# Tuning an antibody Fv against an AraC-like DNA-binding protein

The target is an AraC-like DNA-binding protein from Bacteroidota, or possibly one domain of it. The binder is an antibody Fv made of VH and VL chains.

Target sequence: MHIDDIKAVYAIKSRLQLNLNEPPNIALLAKEAHMSAPKLRKLFKQTFGKGVFEYYQSTRMQEAAQLLKEKRLTVSEAGYRLGFTNLSHFSRVFEQYMGMKPKKYQSQQ

Starting design: VH: QVQLQQPGTDLVKPGASVKLSCKASGYNFTDDDMHWVKQRPGQGLEWIGNINPDIDISNQNEKFKNKATLTVDKSSSTAYMHLSSLTSEDSAVYYCAIDSFDFGYWGQGTTLTVSS VL: DIVMTQSQKFMSTSVGDRVSVTCKASQNVYGTLAWYQQKPGQSPKALIYSNSRRYSGVPDRFTGSGSGTDFTLTISDVQSEDLTEYFCEQSYGPTRTFGGGTKLEIK

In silico complex, binder last:
């Protein structure tokens, strides 16, 4: 892996962490990284151990867990802040990543 | 036991408006979105939209953006759908539903008939 | 909108058989797929959410499977009460959409 490719992939990672309320546009990210979409997918997975979308989703769920731990937001507010328009969808994704439903998670913090 | 109680029928004239109700019981009303679904005879299901009772934010299928308005009354645990400018195309069964992953419950539906 | 296609409107089966109802999404829905049963004159009954998770009280003869854009509801040991209509639904997109339905009939 070339040093310029490593730098580009880390820049994409940082960008994903800043925009947790919108799903990543792989074509746009690849263009910004000056590589093809297949190359970006491959290098990102090689570097971080998971695909771009999976990384984005796991990062969203860790942010959701932090918001719920602080208890400033309801489950509904946390889901909407992270770009979910459907509370049941948010709850199911959260359970997939965190092992329990968000309301149960919050009550245990 | 979760229950979503809807009136069984409503008969209205073309051009009028109607407010369909869905009274929820057996769970915390603000814990789940309330969804509305249309079913015309012999046809499939169409999602109209949802409303989150906790933050009072609705999301609607663009097809229904000028037809349906979704509201809630937290004090009575009741969701409402207001349908305007009724035509025969609005004759259908209208369901309310919650989509909790522990409870997937639908109301019995309200059969709306728009007839001249 | 994400189009959900159930290519078979009707399927014939017998009590005791195993039958599979298929559903295809027009794009990846990331497992955000549900299955419903609807008997004539009744409201839909939720069977499966998140592709493979059964709602509470749903018999284990109903199983959901699939990945990507291709999904299947399998009914093992078909009972007479299962001879009715089944719909898939995605809720990944901003607009929830349903398949057109598949009606199971006695062979």
């Amino acid at each position: 892996m070339h040093i310029d490719d490593i730098k580009a992939v880390y820049a994409i990672k940082s960008r994903l962490q800043l925009n947790l309320n919108e799903p990543p546009n792989i074509a746009l990210l690849a263009k910004e990284a000056h590589m093809s979409a297949p190359k970006l997918r491959k290098l990102f997975k090689q570097t971080f151990g998971k695909g771009v979308f999976e990384y984005y989703q796991s990062t969203r769920m860790q942010e959701a867990a932090q918001l719920l731990k602080e208890k400033r937001l309801t489950v509904s507010e946390a889901g909407y802040r992270l770009g979910f328009t459907n509370l049941s969808h948010f709850s199911r994704v959260f359970e997939q990543y965190m092992g329990m439903k968000p309301k149960k998670y919050q009550s245990q913090q | 036991q979760v229950q979503l109680q809807q009136p069984g029928t409503d008969l209205v004239k073309p051009g009028a408006s109607v407010k369909l109700s869905c009274k929820a019981s057996g769970y915390n009303f603000t814990d789940d979105d309330m969804h509305w679904v249309k079913q015309r005879p012999g046809q499939g299901l169409e999602w109209i939209g949802n409303i989150n009772p906790d933050i009072d934010i609705s999301n609607q299928n663009e097809k229904f953006k000028n037809k349906a308005t979704l509201t809630v009354d937290k004090s009575s645990s009741t969701a409402y759908m207001h349908l305007s400018s009724l035509t025969s195309e609005d004759s259908a069964v209208y369901y309310c539903a919650i989509d909790s992953f522990d409870f997937g419950y639908w109301g019995q539906g309200t059969t709306l008939t728009v007839s001249s | 909108d994400i189009v959900m296609t159930q290519s078979q409107k009707f399927m014939s089966t017998s009590v005791g058989d195993r039958v599979s109802v298929t559903c295809k999404a027009s794009q990846n829905v990331y497992g955000t797929l549900a299955w419903y049963q609807q008997k004539p004159g009744q409201s839909p009954k939720a069977l499966i959410y998140s592709n493979s998770r059964r709602y509470s009280g749903v018999p284990d003869r109903f199983t959901g499977s699939g990945s990507g854009t291709d999904f299947t509801l399998t009914i093992s040991d078909v009972q007479s009460e299962d001879l009715t209509e089944y719909f898939c639904e995605q809720s990944y997109g901003p607009t929830r959409t349903f398949g057109g339905g598949t009606k199971l009939e006695i062979k």

The site on the target includes helical residues F53, S76, E77, Y80, L87, S88, H89, S91, R92 and K103, with loop residues P23, T74, T85, N86 and K101. Binder residues carry a VH or VL label, and numbering is sequential along each chain rather than following an antibody scheme. Every structure and binding verdict here comes from prediction, not measurement.

Each mutant is made from the best design so far, called the parent sequence, and compared with it.

## 1. VH N28T/F103D

With VH N28T/F103D in place, the target is predicted to be engaged about as well as by the parent sequence. Neither position makes a lasting target contact before or after, which may explain why even trading an aromatic ring for a charge matters little. Neither substitution is kept.

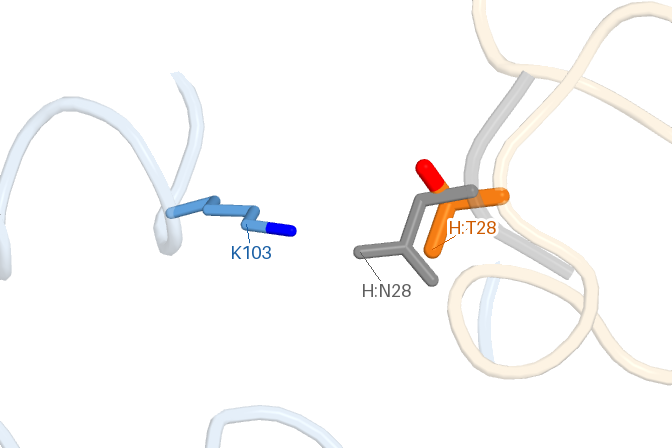
VH N28T near target K103, with the old side chain gray, the new one orange and the target blue. Each close-up shows one of several predicted models, with close polar atoms joined by dashes; the text counts only contacts that most of the models share.

## 2. VL V29I/Y92F

The modelled grip of the VL V29I/Y92F mutant tightens. VL Y92 lies against target H89, whereas phenylalanine, lacking the hydroxyl, settles against target P23 and F53. This nonpolar patch plausibly suits the plain ring, though VL V29I, with no steady contact either way, could help indirectly. Both substitutions enter the parent sequence.

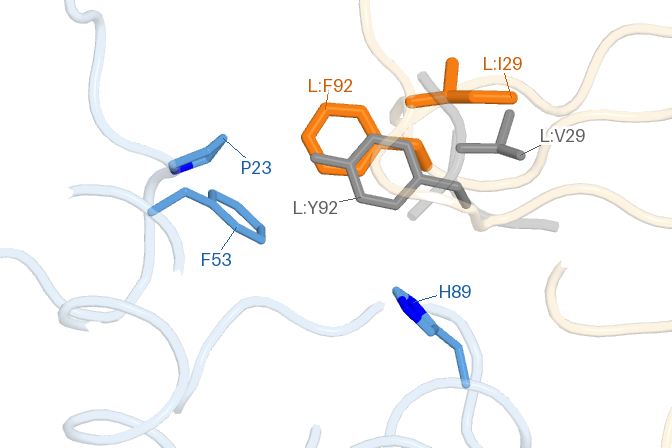
VL V29I/Y92F with target P23, F53 and H89.

## 3. VH D54E / VL T32S

The binder bearing VH D54E / VL T32S is predicted to underperform the parent sequence. The longer acid preserves the hydrogen bonds to target T74 and S76. VL T32 rests on target H89, but serine only grazes it, so the missing methyl group is the likelier cause. The mutant is dropped.

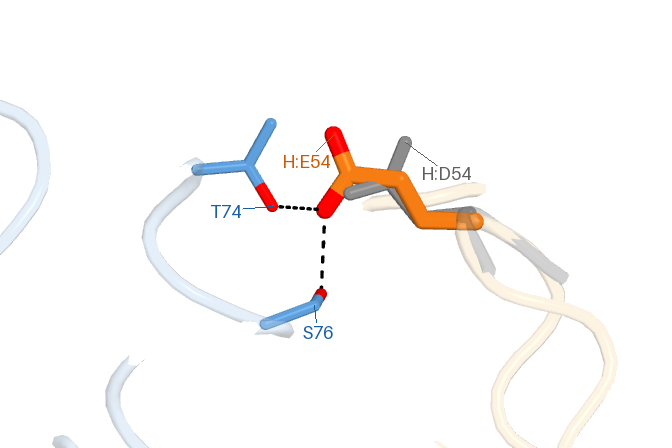
VH D54E with target T74 and S76.

## 4. VH D32F/F101Q

Owing to VH D32F/F101Q, the computed complex weakens greatly. In the parent sequence, VH D32 skims target L87, while VH F101 covers target S91, R92, E95 and K101. The mutant cannot be placed reliably, so there are no new contacts to explain the loss. This pairing is not carried forward.

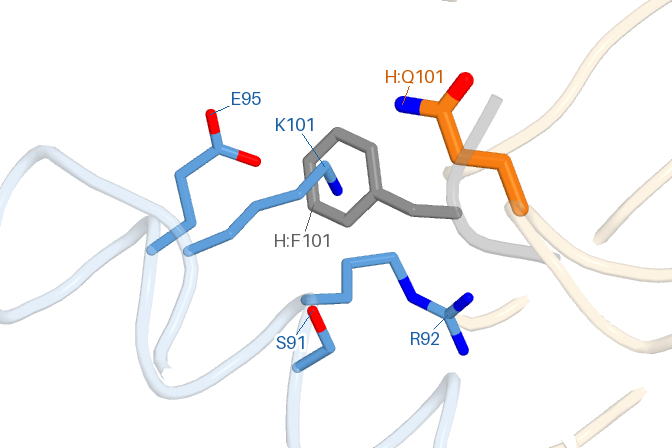
VH F101Q with target S91, R92, E95 and K101.

## 5. VH S100G/D102N

The predicted affinity of the VH S100G/D102N mutant comes out far behind that of the parent sequence, which stays. Originally, VH S100 makes a backbone hydrogen bond to target R92, and VH D102 a salt bridge to target K101. The mutant has no dependable pose. Glycine may loosen the loop, and asparagine removes a charge, but their effects cannot be separated.

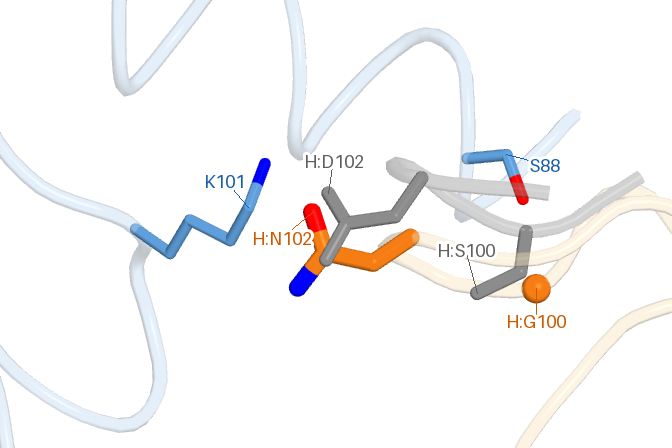
VH S100G/D102N with target S88 and K101.

## 6. VH F101Q / VL R96D

Checked in silico, VH F101Q / VL R96D looks like an upgrade. Glutamine covers less of the target than the ring but stays against target S91 and K101 and adds a hydrogen bond to S91. VL R96 brushes target N86 and S88, and the aspartate only N86.

VH F101Q also appears in mutant 4, so its partner matters. Replacing a positive charge with a negative one may suit a site bearing arginine and lysines. Both substitutions are kept.

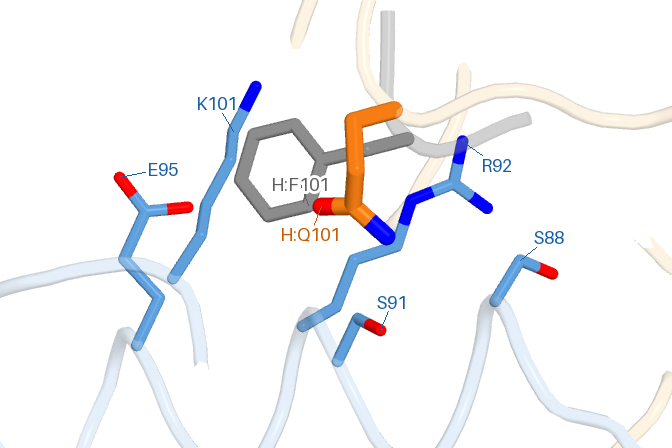
VH F101Q with target S88, S91, R92, E95 and K101.

## 7. VH D32F / VL S91V

With VH D32F / VL S91V in place, the target is predicted to be engaged better, and this becomes the parent sequence. Both positions remain marginal: VH F32 skims target S88 as well as L87, and VL V91, like the serine, skims target N86 and H89.

Elsewhere, VH I55 gains contact with target S76, VH Q101 shifts its packing from target K101 to S88, and VH D99 now hydrogen-bonds to target S88 through backbone. The benefit may therefore be indirect. Both substitutions from mutant 4 are now present, showing how much the surrounding sequence counts.

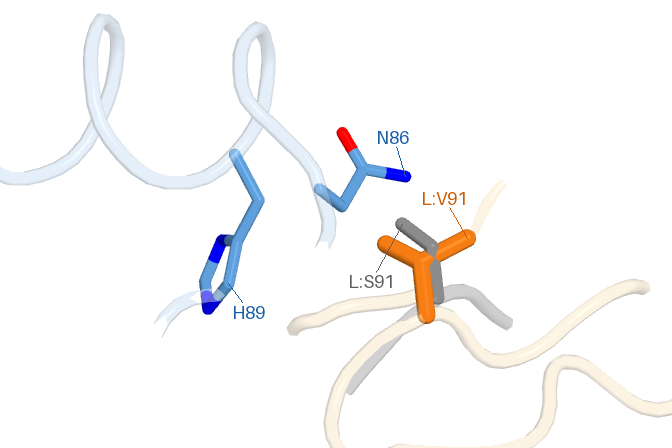
VL S91V with target N86 and H89.

## 8. VH D54E/I55L

The modelled grip of the VH D54E/I55L mutant neither tightens nor loosens appreciably. Glutamate retains the hydrogen bonds to target T74 and S76, and leucine, like isoleucine, meets target S76, E77 and Y80. These conservative swaps seem to do the same jobs, although VH D33 stops packing against target L87. The parent sequence stands.

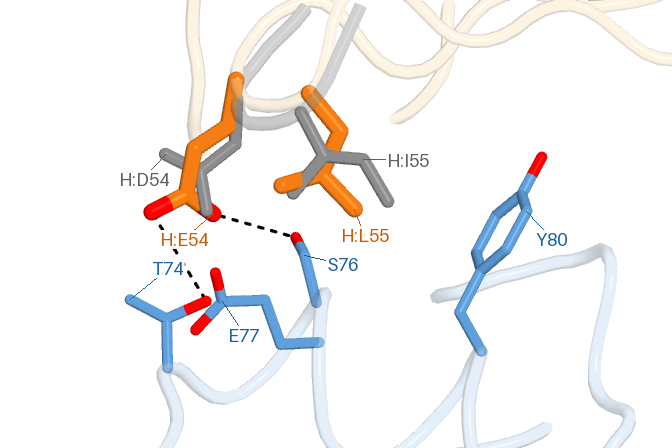
VH D54E/I55L with target T74, S76, E77 and Y80.

## 9. VH I55L/S100T

The binder bearing VH I55L/S100T is predicted to underperform by a wide margin and is discarded. Leucine loses target E77, threonine gains a backbone hydrogen bond to target K101, and the pose shifts. Target S88 now bonds to VH D33 and H35, losing its hydrogen bond and packing with VH D99, while VH N50 releases target T85.

Since VH I55L is tolerated in mutant 8, the branched threonine is the stronger suspect. New hydrogen bonds need not repay those they displace.

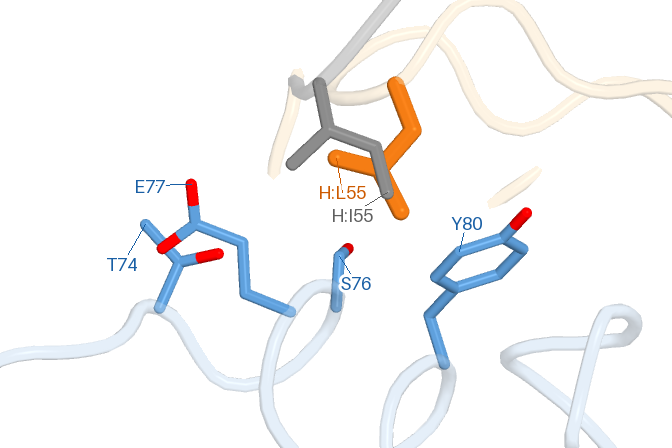
VH I55L with target T74, S76, E77 and Y80.

## 10. VH F32Q / VL S50D

After VH F32Q / VL S50D, the computed complex stays about as strong as before. VH position 32 still grazes target L87, though no longer S88, and VL position 50 still grazes target R92 without forming a salt bridge. VH Q101 loses its packing with target S88 and its backbone bond to target R92 at no evident net cost. Neither substitution is adopted.

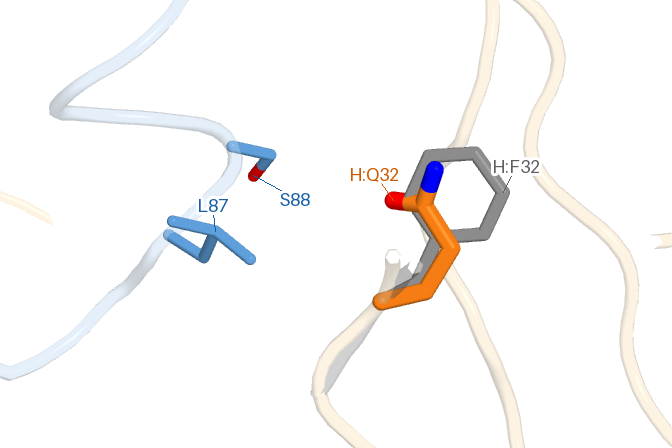
VH F32Q with target L87 and S88.

## 11. VH D31L / VL F92Q

The expected affinity of the VH D31L / VL F92Q mutant falls far behind, and no trustworthy pose emerges. Leucine cannot reproduce the salt bridge from VH D31 to target K103, and glutamine is a polar substitute for the ring on target P23 and F53. Either loss could be responsible. The parent sequence is retained.

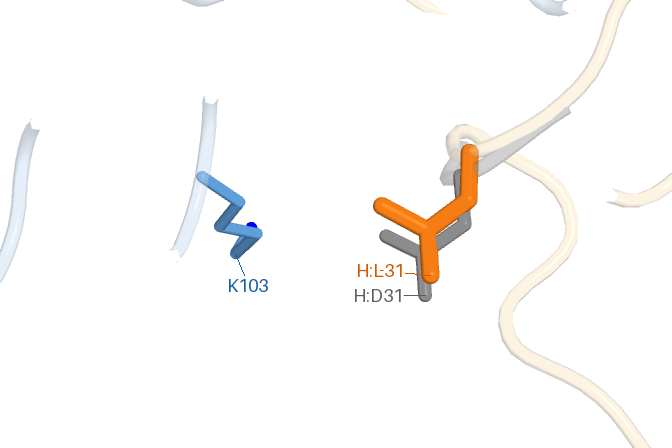
VH D31L with target K103.

## 12. VH I55V/D99L

In silico, VH I55V/D99L looks like a major downgrade, and it is set aside. VH D99 holds target S88 and forms a salt bridge with target R92, which leucine cannot do. Valine also shortens the side chain facing target S76, E77 and Y80. The lost charge is a plausible cause, but the mutant's placement is too uncertain to tell.

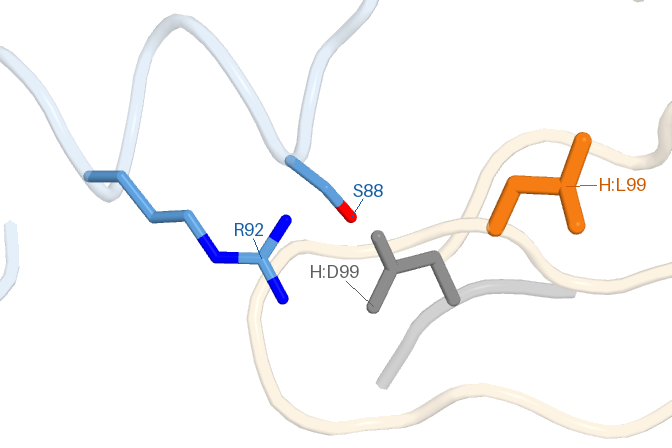
VH D99L laid onto the parent sequence's pose, with target S88 and R92.

## 13. VH I55P / VL S50R

With VH I55P / VL S50R in place, predicted engagement is far worse, with no settled pose. Proline may distort the loop where isoleucine meets target S76, E77 and Y80. Arginine may be repelled by target R92, which the serine only brushes. The parent sequence is unchanged.

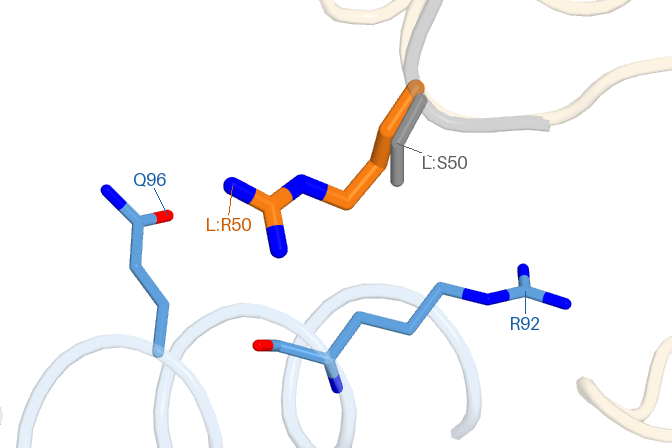
VL S50R laid onto the parent sequence's pose, with target R92 and Q96.

## 14. VH D54R / VL V91S

The modelled grip of the VH D54R / VL V91S mutant loosens sharply, leaving no reliable structure. A long cation probably fits poorly where aspartate bonds to target T74 and S76. However, VL V91S also reverses part of mutant 7, beside target N86 and H89, so the blame may be shared. Neither is kept.

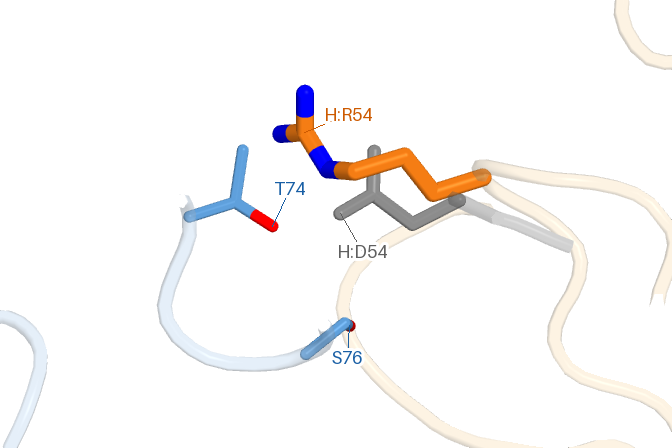
VH D54R laid onto the parent sequence's pose, with target T74 and S76.

## 15. VH D99S / VL Y55F

The binder bearing VH D99S / VL Y55F is predicted to perform far below the parent sequence and is dropped. Its pose is uncertain. VL Y55 only skims target R92, whereas VH D99 pairs with its charge. Together with mutant 12, this suggests that the acid matters, although neither mutant changes it alone.

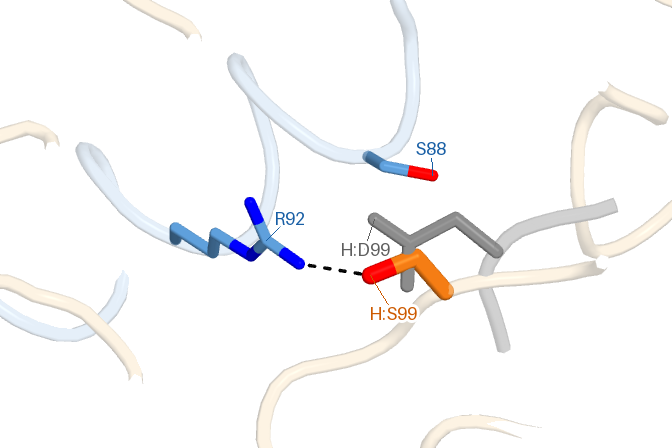
VH D99S with target S88 and R92.

## 16. VH I55M/I57L

Owing to VH I55M/I57L, the computed complex weakens greatly, so the parent sequence stays. Methionine keeps the contacts with target S76, E77 and Y80, but VH L57 loses isoleucine's hold on Y80. Farther away, VH D99 loses its backbone bond to target S88, and VH Q101 gives up contacts with target S88 and R92 for S91 and K101. Side-chain shape near target Y80 may thus influence how the whole Fv sits.

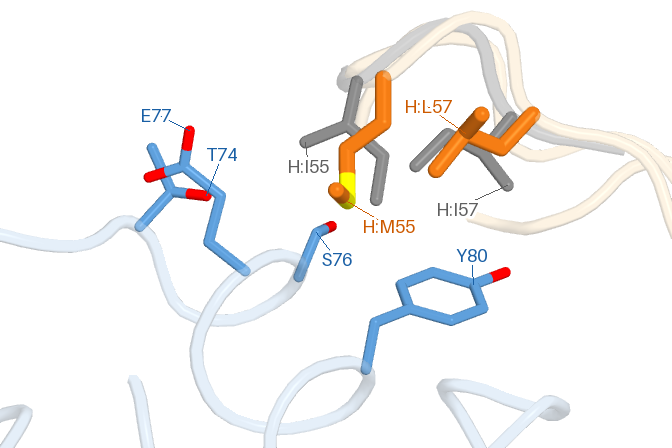
VH I55M/I57L with target T74, S76, E77 and Y80.

## 17. VH N52S / VL D96Y

The predicted affinity of the VH N52S / VL D96Y mutant comes out far behind, without a credible pose. Serine may be too short to keep asparagine's hydrogen bond to target S76, while tyrosine adds bulk and removes a charge beside target N86. Either could matter, and neither is carried forward.

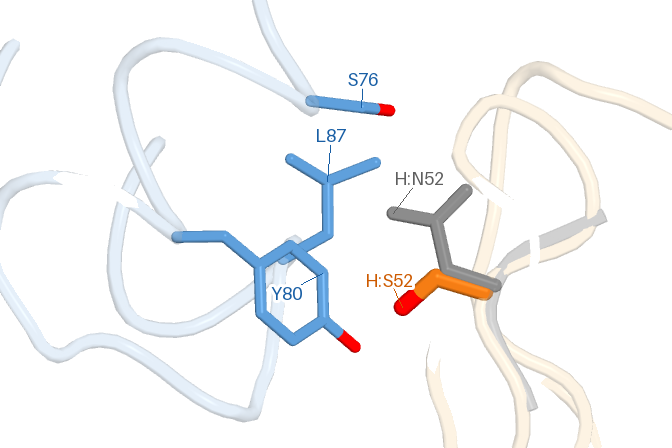
VH N52S laid onto the parent sequence's pose, with target S76, Y80 and L87.

## The final design and what the target wants

The best design is mutant 7, carrying VH D32F/F101Q and VL V29I/S91V/Y92F/R96D. It is predicted to bind far better than the starting design, and its interface is modelled with confidence.

Final design: VH: QVQLQQPGTDLVKPGASVKLSCKASGYNFTDFDMHWVKQRPGQGLEWIGNINPDIDISNQNEKFKNKATLTVDKSSSTAYMHLSSLTSEDSAVYYCAIDSQDFGYWGQGTTLTVSS VL: DIVMTQSQKFMSTSVGDRVSVTCKASQNIYGTLAWYQQKPGQSPKALIYSNSRRYSGVPDRFTGSGSGTDFTLTISDVQSEDLTEYFCEQVFGPTDTFGGGTKLEIK

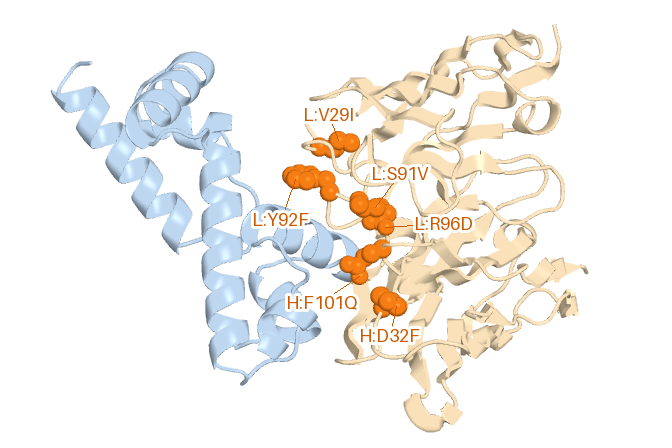
The whole final complex, with the target pale blue, the binder pale orange and side chains that differ from the start as orange spheres.

The predictions favor acids at VH 31 and VH 99, facing target K103 and R92. They also favor hydrogen-bonding partners for target T74 and S76: asparagine at VH 52 and aspartate, or perhaps glutamate, at VH 54. VH D33, N50 and N59 extend this polar network to target L87 and T85.

For packing, the models favor isoleucines at VH 55 and VH 57 against target Y80, phenylalanine at VL 92 against target P23 and F53, and threonine at VL 32 against target H89. VL Y30 and Y49 add rings against target F53 and R92, respectively. Glutamine at VH 101 is favored in company with VL D96.

Because the substitutions come in pairs, individual warnings are inferences. Still, the predictions argue against removing the salt-bridging acids, placing arginine at VH 54 or VL 50, replacing VH S100, or reshaping the side chains around target Y80 together.